The surface that the binder covered was a nonpolar patch on a helix, edged by glutamates and extended by a neighbouring loop. It belonged to a response regulatory domain-containing protein from Hyphomicrobiales, and the sequence used may be one domain of that protein.

Target: MIARRVLILEDSLIIAMEAEEILHEIGVDTVEIASNLEQAIAAINADRYDFALLDVNLGEAMSFGFARLLMERGIPFGFVSGYSNTQDFPPDMQDVPLLVKPFDEMAMQHFLGKLFDDK

Starting design, a minibinder of 77 residues: SLSIEEQIRRYVERDPATDRHINFLARKLFAYFRRVYGMTKEEAAKELAELWEDIVKYIIDLHVETKLEAYRRRVAQ

Structure prediction before any mutation:
Amino acid sequence: MIARRVLILEDSLIIAMEAEEILHEIGVDTVEIASNLEQAIAAINADRYDFALLDVNLGEAMSFGFARLLMERGIPFGFVSGYSNTQDFPPDMQDVPLLVKPFDEMAMQHFLGKLFDDK
Amino acid sequence: SLSIEEQIRRYVERDPATDRHINFLARKLFAYFRRVYGMTKEEAAKELAELWEDIVKYIIDLHVETKLEAYRRRVAQ
């Protein structure tokens, strides 16, 4: 098993639960779902995570600030988005791996391959 | 005549695998509402009913995009 504990920051439970199922099929042991920034911050303060999936747009907020917190803590992460264009992302986040919605297991495996190439 | 995307969509909408996927996700959501949110069966069923169209749309769109991408790869060769 490559990863034991994963955080998903996603305000749509439909998308979060589909991502969780795909990650379990790939071999991830534990998946935590945070539907907002407050829950996500509480999660990384309570446990250690091998990586995180961050939906870019959480409705009333964007996830870029939380992404910076993950960078500071050395937690690998990638973005989830309905758009494949990252030109409007912060300059230091434009090369962060991106998973475009909707996604299947093949898309997730490709995304994870990019995410862990930095290891 | 129907576009290739429309032909694929009609196929996906009739495919039993699509229905199985929709129902599987719905059961996972129901269980999540019960276990994590502490909803009663009635509350979880109501919440699931309110999400039903979104569940169906997401899973159908997923299957359509997967098949459409496979089709595009074949015709590009």
């Amino acid at each position: 098993m490559i990863a034991r504990r994963v955080l998903i920051l996603e305000d749509s439970l439909i998308i979060a639960m589909e991502a969780e199922e795909i990650l379990h099929e790939i071999g991830v042991d534990t998946v935590e779902i945070a539907s907002n920034l407050e829950q996500a911050i509480a999660a990384i303060n309570a446990d250690r995570y091998d990586f995180a999936l961050l939906d870019v747009n959480l409705g009333e907020a964007m996830s870029f600030g939380f992404a910076r917190l993950l960078m500071e803590r050395g937690i690998p992460f990638g973005f989830v988005s309905g758009y494949s264009n990252t030109q409007d992302f912060p300059p230091d986040m434009q090369d962060v791996p991106l998973l475009v919605k909707p996604f299947d297991e093949m898309a997730m495996q490709h995304f994870l391959g990019k995410l862990f190439d930095d290891k | 005549s129907l576009s290739i995307e429309e032909q694929i969509r009609r196929y996906v909408e009739r495919d039993p695998a699509t229905d199985r996927h929709i129902n599987f996700l719905a059961r996972k959501l129901f269980a999540y509402f019960r276990r994590v949110y502490g909803m009663t069966k009635e509350e979880a069923a109501k919440e699931l009913a309110e999400l039903w169209e979104d569940i169906v749309k997401y899973i159908i769109d997923l299957h359509v995009e997967t098949k459409l991408e496979a089709y595009r790869r074949r015709v590009a060769q």

The binder's second helix laid Leu25, Leu29, Tyr32, Phe33 and Tyr37 across target Leu13 and Met17, while its His21, Phe24 and Lys28 faced the acidic edge formed by target Glu18, Glu20 and Glu21. On the third helix, Ile55 and Tyr58 met target Ile14, and Tyr58, Leu62 and Thr66 reached the target loop from Pro102 to Asp104.

All structures and binding changes were predicted by computation, and none was confirmed by measurement. Each variant was a single swap in the running best, which at first was the starting design.

The Y37L variant's predicted grip on the target was far looser than before. Tyr37, on the binder's second helix, had rested against target Leu13, and with leucine there the binder could not be placed reliably. The shorter side chain may have lacked the reach of the ring, and Tyr37 stayed.

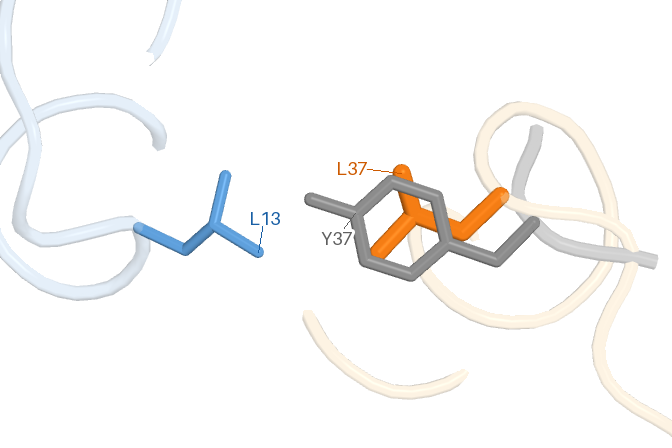
Y37L overlaid on the earlier pose near target Leu13, with the old side chain in gray, the new one in orange and the target residue in blue. Throughout, dashed lines are the polar contacts of just the one model drawn; the discussion ignores those that don't recur across predictions.

The computed affinity conferred by K28R exceeded that of the running best. Lys28, on the second helix, had lain against target Met17 and Glu21 and formed salt bridges with Glu20 and Glu21. Arginine stayed against Met17, added a hydrogen bond to its backbone, and paired with Glu18 and Glu20. Its broad guanidinium group probably helped by serving several oxygen atoms at once. Elsewhere, binder His21 and Ile59 settled against target Glu18, while binder Leu25 left Met17. Arg28 was carried forward.

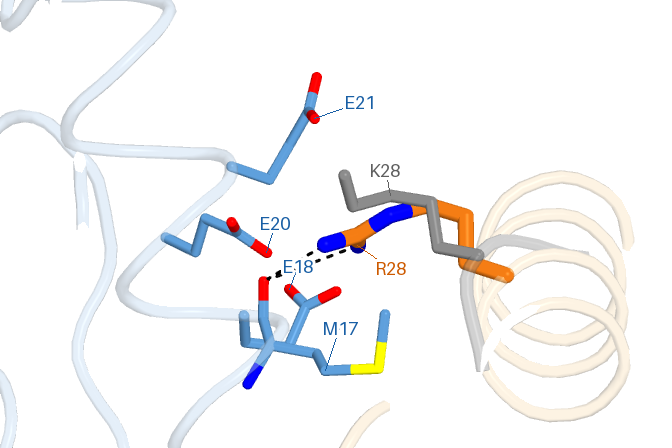
K28R with target Met17, Glu18, Glu20 and Glu21.

The binder was changed by R28F, and what followed for modelled binding was severe impairment. Phenylalanine could supply neither the salt bridges of Arg28 nor its hydrogen bond to the backbone of target Met17, and no dependable complex emerged. A nonpolar ring presumably suited the surrounding glutamates poorly, and the swap was dropped.

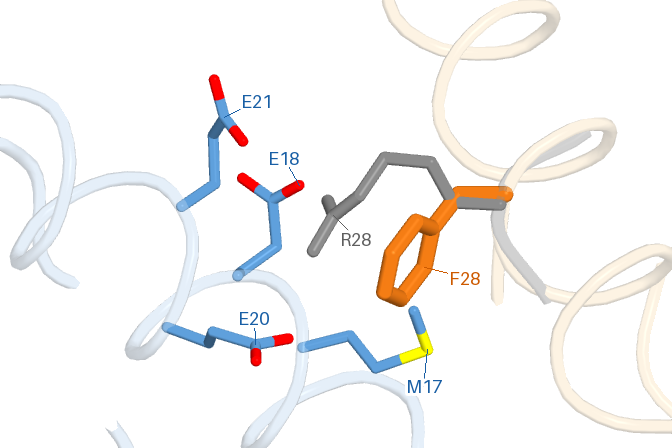
R28F overlaid on the earlier pose, with target Met17, Glu18, Glu20 and Glu21.

For the H21N variant, the predicted affinity declined steeply. His21, on the second helix, had both touched target Glu18 and hydrogen bonded to it, whereas the variant's position on the target was uncertain. Asparagine can also donate a hydrogen bond, but it is shorter and may have been unable to reach the same carboxylate. His21 was retained.

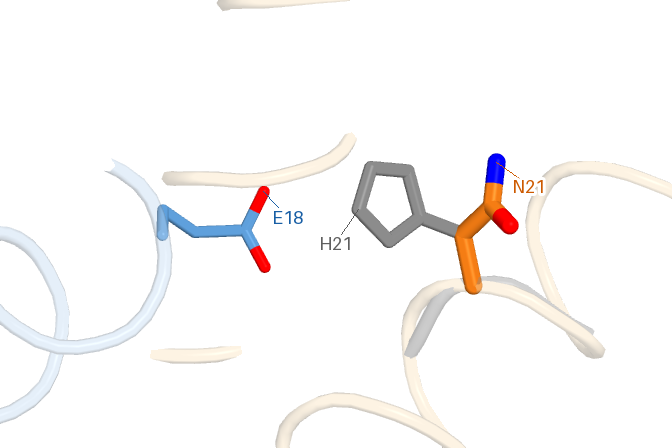
H21N overlaid on the earlier pose, beside target Glu18.

Given Y58M, the binder was expected to bind the target far worse. From the third helix, Tyr58 had spanned Ile14, Ile15 and Glu18 on the target helix and Pro102 on the loop. The methionine variant yielded no trustworthy arrangement, which suggested that a narrow, flexible chain could not replace a broad ring between these surfaces. Tyr58 stayed.

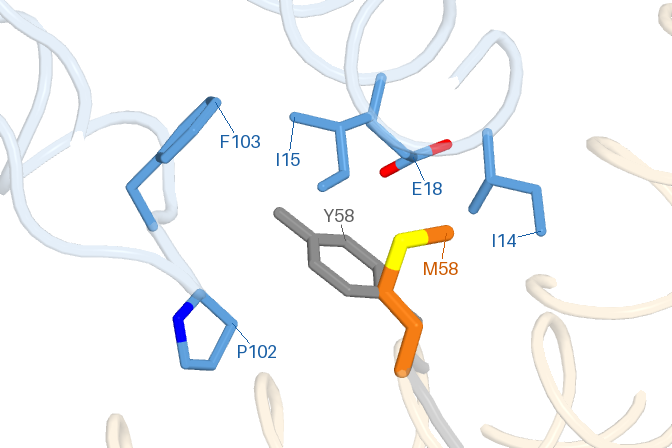
Y58M overlaid on the earlier pose, with target Ile14, Ile15, Glu18, Pro102 and Phe103.

The H21R variant's modelled grip was much looser than that of the running best. Arginine offered a positive charge to target Glu18, the hydrogen bond partner of binder His21, yet the complex was too uncertain for new contacts to be assigned. Shape may have mattered more than charge here, and the swap was set aside.

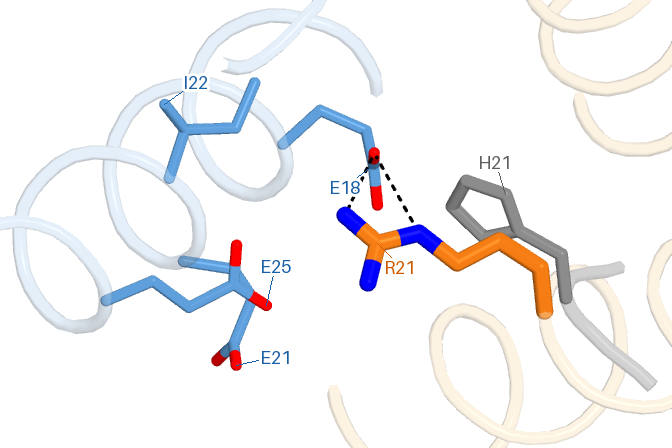
H21R with target Glu18, Glu21, Ile22 and Glu25.

The predicted affinity conferred by Y32N trailed that of the running best by a wide margin. Tyr32, on the second helix, had covered target Leu13 and Met17, and the variant found no convincing placement. A small polar amide was probably a poor cover for those nonpolar side chains, so the tyrosine remained.

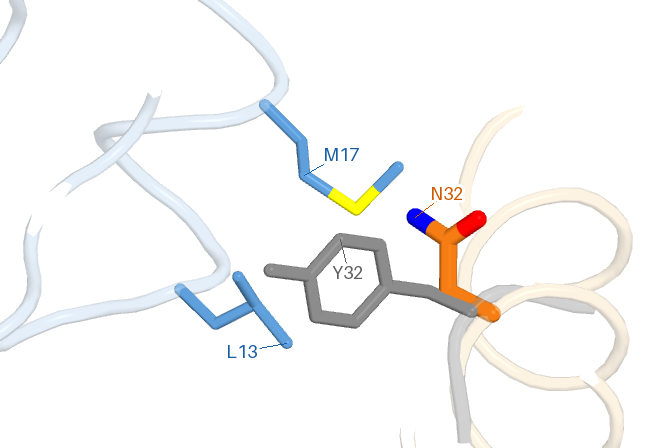
Y32N overlaid on the earlier pose, with target Leu13 and Met17.

When the binder was changed by H21L, the computed result was a large impairment of binding. Leucine has roughly the bulk of histidine but no side-chain donor for the hydrogen bond to target Glu18, and the binding mode was left unresolved. Together with the asparagine and arginine variants, this suggested that the position needed both a donor and a particular geometry. His21 stayed.

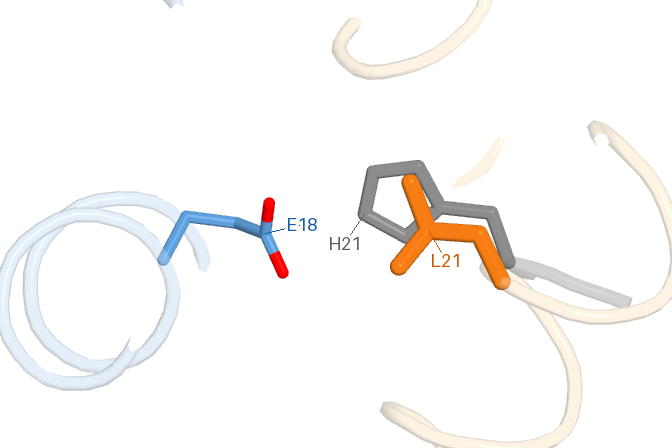
H21L overlaid on the earlier pose, beside target Glu18.

For the L29M variant, the predicted affinity improved. Leu29, on the second helix, had sat against target Leu13 and Met17, and methionine kept those contacts while also reaching Ile14. Its longer, unbranched chain apparently fitted further into the nonpolar patch. Met29 joined Arg28 in the running best.

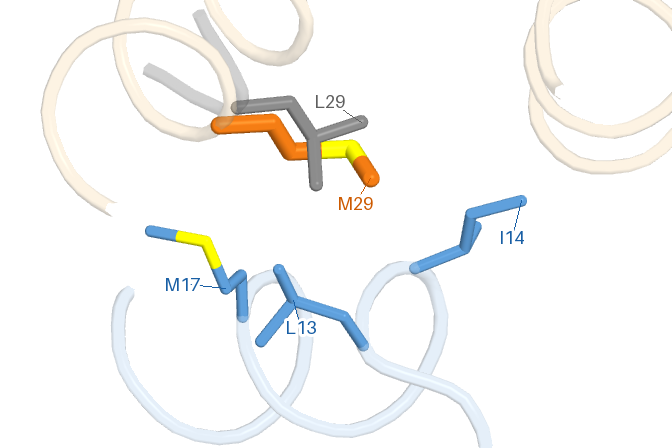
L29M with target Leu13, Ile14 and Met17.

With R28M, the binder was expected to bind far worse. By this stage Arg28 lay against target Met17 and Glu21, hydrogen bonded to the Met17 backbone, and formed salt bridges with Glu18, Glu20 and Glu21. Methionine offered a long chain without the charge or the donors, and it gave no reliable complex. Packing alone seemed insufficient, and Arg28 was kept.

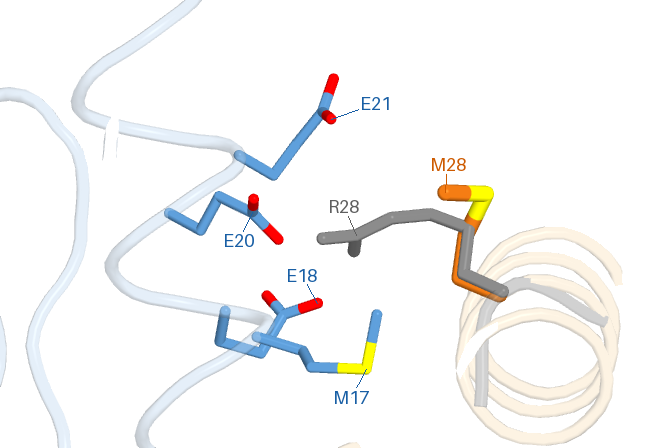
R28M overlaid on the earlier pose, with target Met17, Glu18, Glu20 and Glu21.

The I59H variant's computed grip was far looser than before. Ile59, on the third helix, had leaned against target Glu18. Although histidine can hydrogen bond to a glutamate, this variant could not be positioned with any certainty. A wider, polar ring may have crowded a residue already approached by binder His21, Arg28 and Tyr58. The swap was rejected.

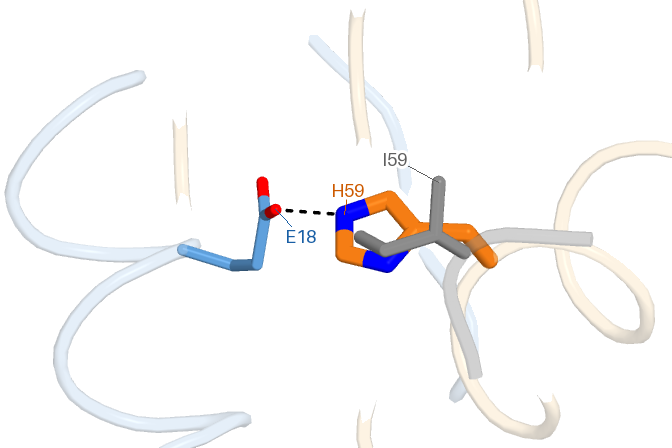
I59H beside target Glu18.

The modelled affinity conferred by R28H fell far short of that of the running best. Histidine is shorter than arginine and mostly uncharged at neutral pH, so it probably could not span the target's Met17 backbone and glutamates as Arg28 had. Its own contacts could not be established, and arginine remained.

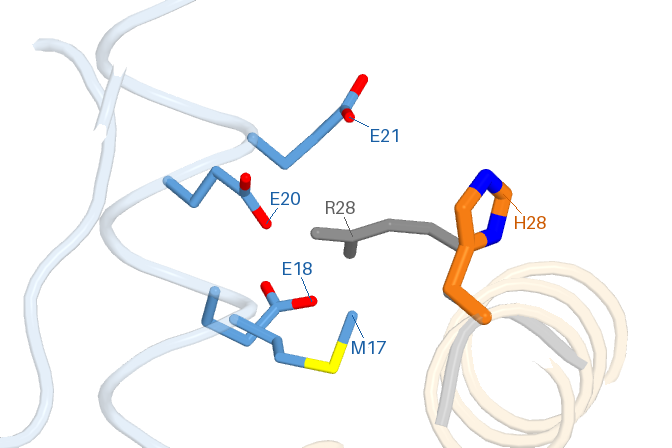
R28H overlaid on the earlier pose, with target Met17, Glu18, Glu20 and Glu21.

The binder was changed by I59V, and a large impairment of predicted binding followed. Ile59 had touched target Glu18, whereas valine, only a carbon smaller, made no lasting contact with the target. Since histidine had also fared badly, the position appeared to need a closely fitted nonpolar side chain. Ile59 stayed.

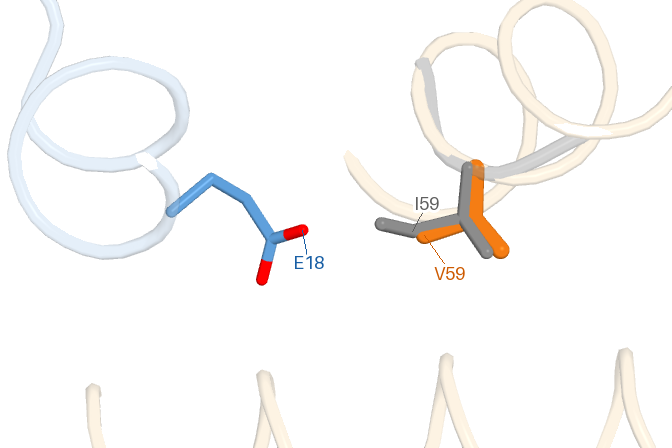
I59V beside target Glu18.

For the H21R variant, now made in the design carrying Met29, the computed affinity declined sharply. This time the contacts could be read: arginine formed salt bridges with target Glu18 and Glu25, replacing the hydrogen bond and close packing of histidine against Glu18. The new charge pairs apparently did not make up for the fit of the ring, and His21 was retained.

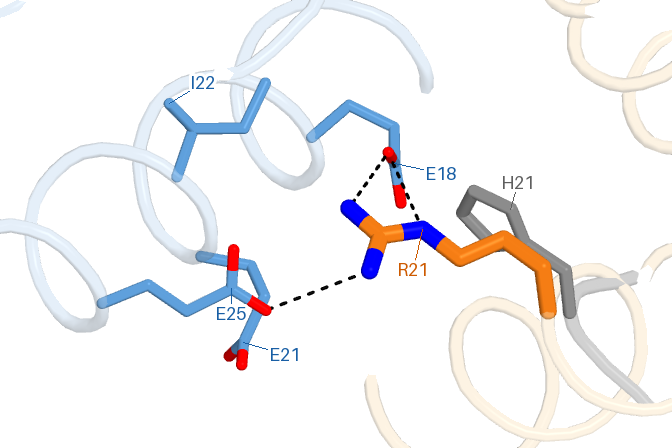
H21R with target Glu18, Glu21, Ile22 and Glu25.

Given R73E, the binder was expected to bind about as well as before. Arg73, far along the third helix, had only grazed target Met106, and glutamate had no persistent contact. Even a charge reversal seemed to matter little at the fringe of the interface. The running best kept Arg73.

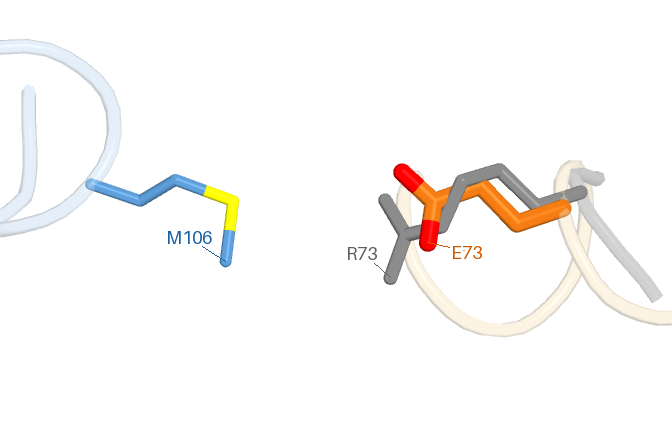
R73E near target Met106.

The F24R variant's predicted grip on the target was tighter than before. Phe24, on the second helix, had pressed a nonpolar ring against target Glu21, and arginine formed a salt bridge with that same residue. A positive side chain was probably a better match for this part of the acidic edge. Arg24 was carried forward with Arg28 and Met29.

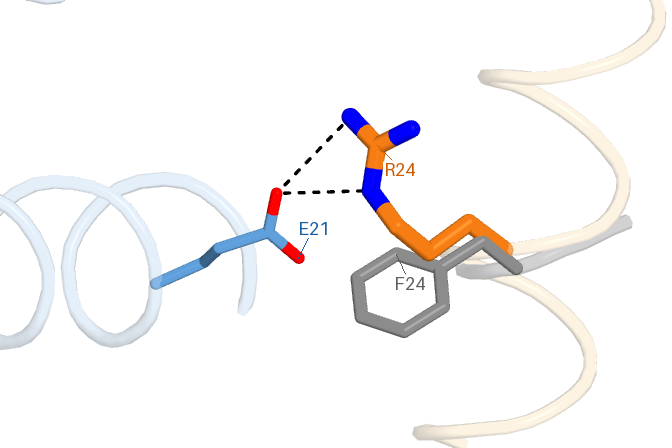
F24R beside target Glu21.

The computed affinity conferred by F33M exceeded that of the running best. Both side chains reached target Leu13 from the second helix, so the direct contact did not explain the gain. Nearby, binder Tyr32 picked up target Ile33, and binder Tyr37 recovered a contact with Leu13 that had lapsed since the start. The more pliable methionine may have let these rings settle closer. Met33 was kept.

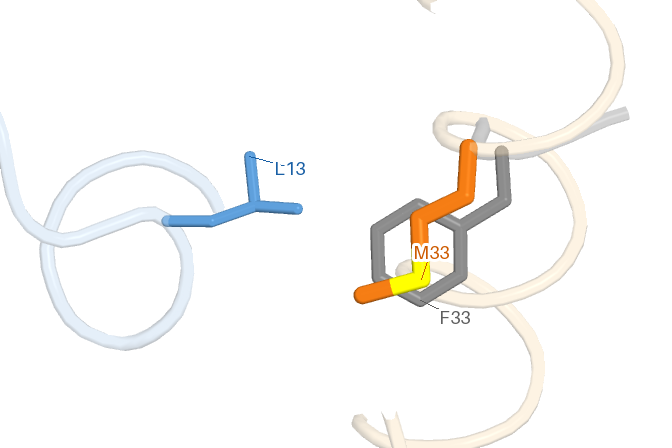
F33M beside target Leu13.

When the binder was changed by L62F, modelled binding was impaired. Leu62, on the third helix, had nestled against target Pro102, Phe103 and Asp104, and phenylalanine lost touch with Pro102. The hydrogen bond from binder Thr66 to target Asp104 also disappeared, as did the contact of binder Tyr37 with Leu13. The larger ring may have shifted the binder's seating, and Leu62 stayed.

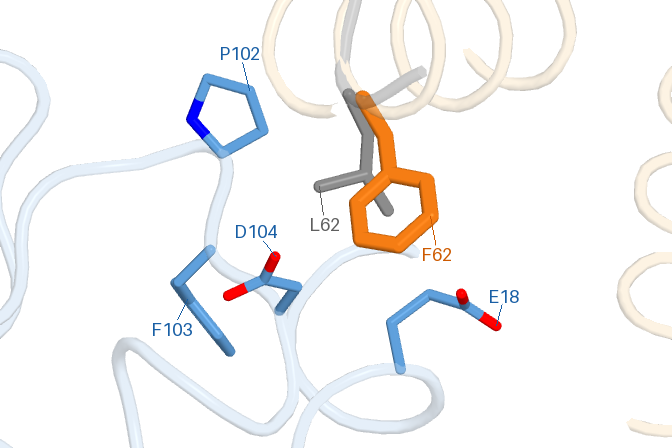
L62F with target Glu18, Pro102, Phe103 and Asp104.

For the I55M variant, the predicted affinity held roughly steady. Methionine met target Ile14 from the third helix just as isoleucine had. Binder Leu25 regained target Met17 while binder Tyr37 lost Leu13, changes that may have offset each other. The swap was not carried forward.

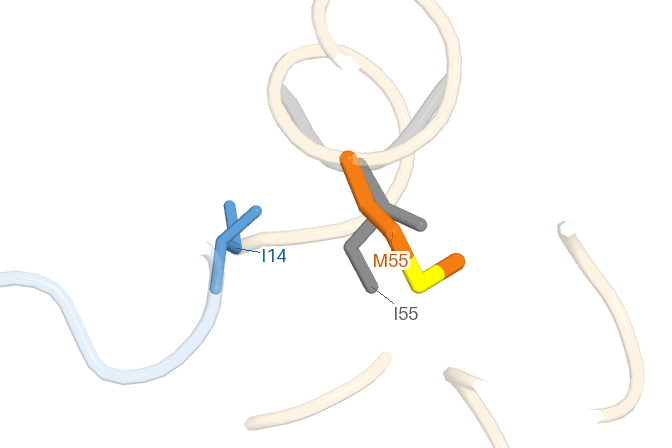
I55M beside target Ile14.

The best design overall was F24R+K28R+L29M+F33M. It was predicted to bind far better than the start, and its interface was modelled with confidence.

Final design: SLSIEEQIRRYVERDPATDRHINRLARRMFAYMRRVYGMTKEEAAKELAELWEDIVKYIIDLHVETKLEAYRRRVAQ

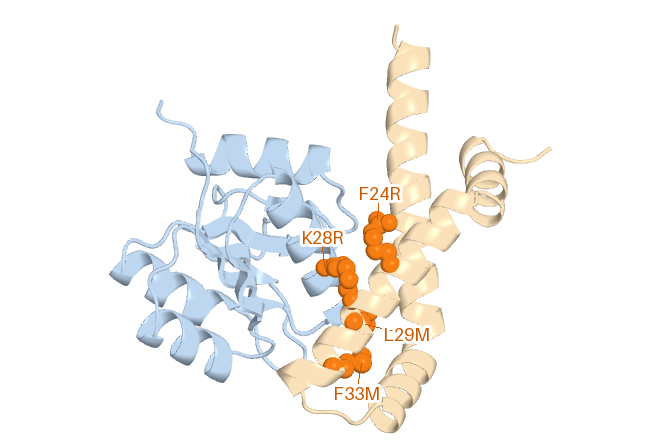
The whole final complex, with the target in pale blue, the binder in pale orange and the side chains that differ from the start as orange spheres.

Along the target's acidic edge, the predictions favored arginine at binder positions 24 and 28. In the final design Arg24 paired with target Glu21, and Arg28 paired with Glu20 and Glu21 while hydrogen bonding to the Met17 backbone. Lysine served less well at 28, and phenylalanine, methionine and histidine fared far worse. Around target Glu18, fit appeared to count for more than charge, with histidine strongly preferred at binder position 21 over asparagine, leucine or arginine, and isoleucine at 59 over valine or histidine.

Over the nonpolar patch of target Leu13, Ile14 and Met17, the predictions favored flexible methionines at binder positions 29 and 33, backed by tyrosines at 32 and 37, while position 55 accepted isoleucine or methionine. Toward the target loop, they favored tyrosine at binder position 58 and leucine at 62, with Thr66, which was never varied, hydrogen bonding to target Asp104. Binder position 73 made little difference. The swaps to avoid, by these predictions, were those that replaced an interface tyrosine with something smaller, removed the charge at 28, altered His21 or Ile59, or put a bulky ring at 62.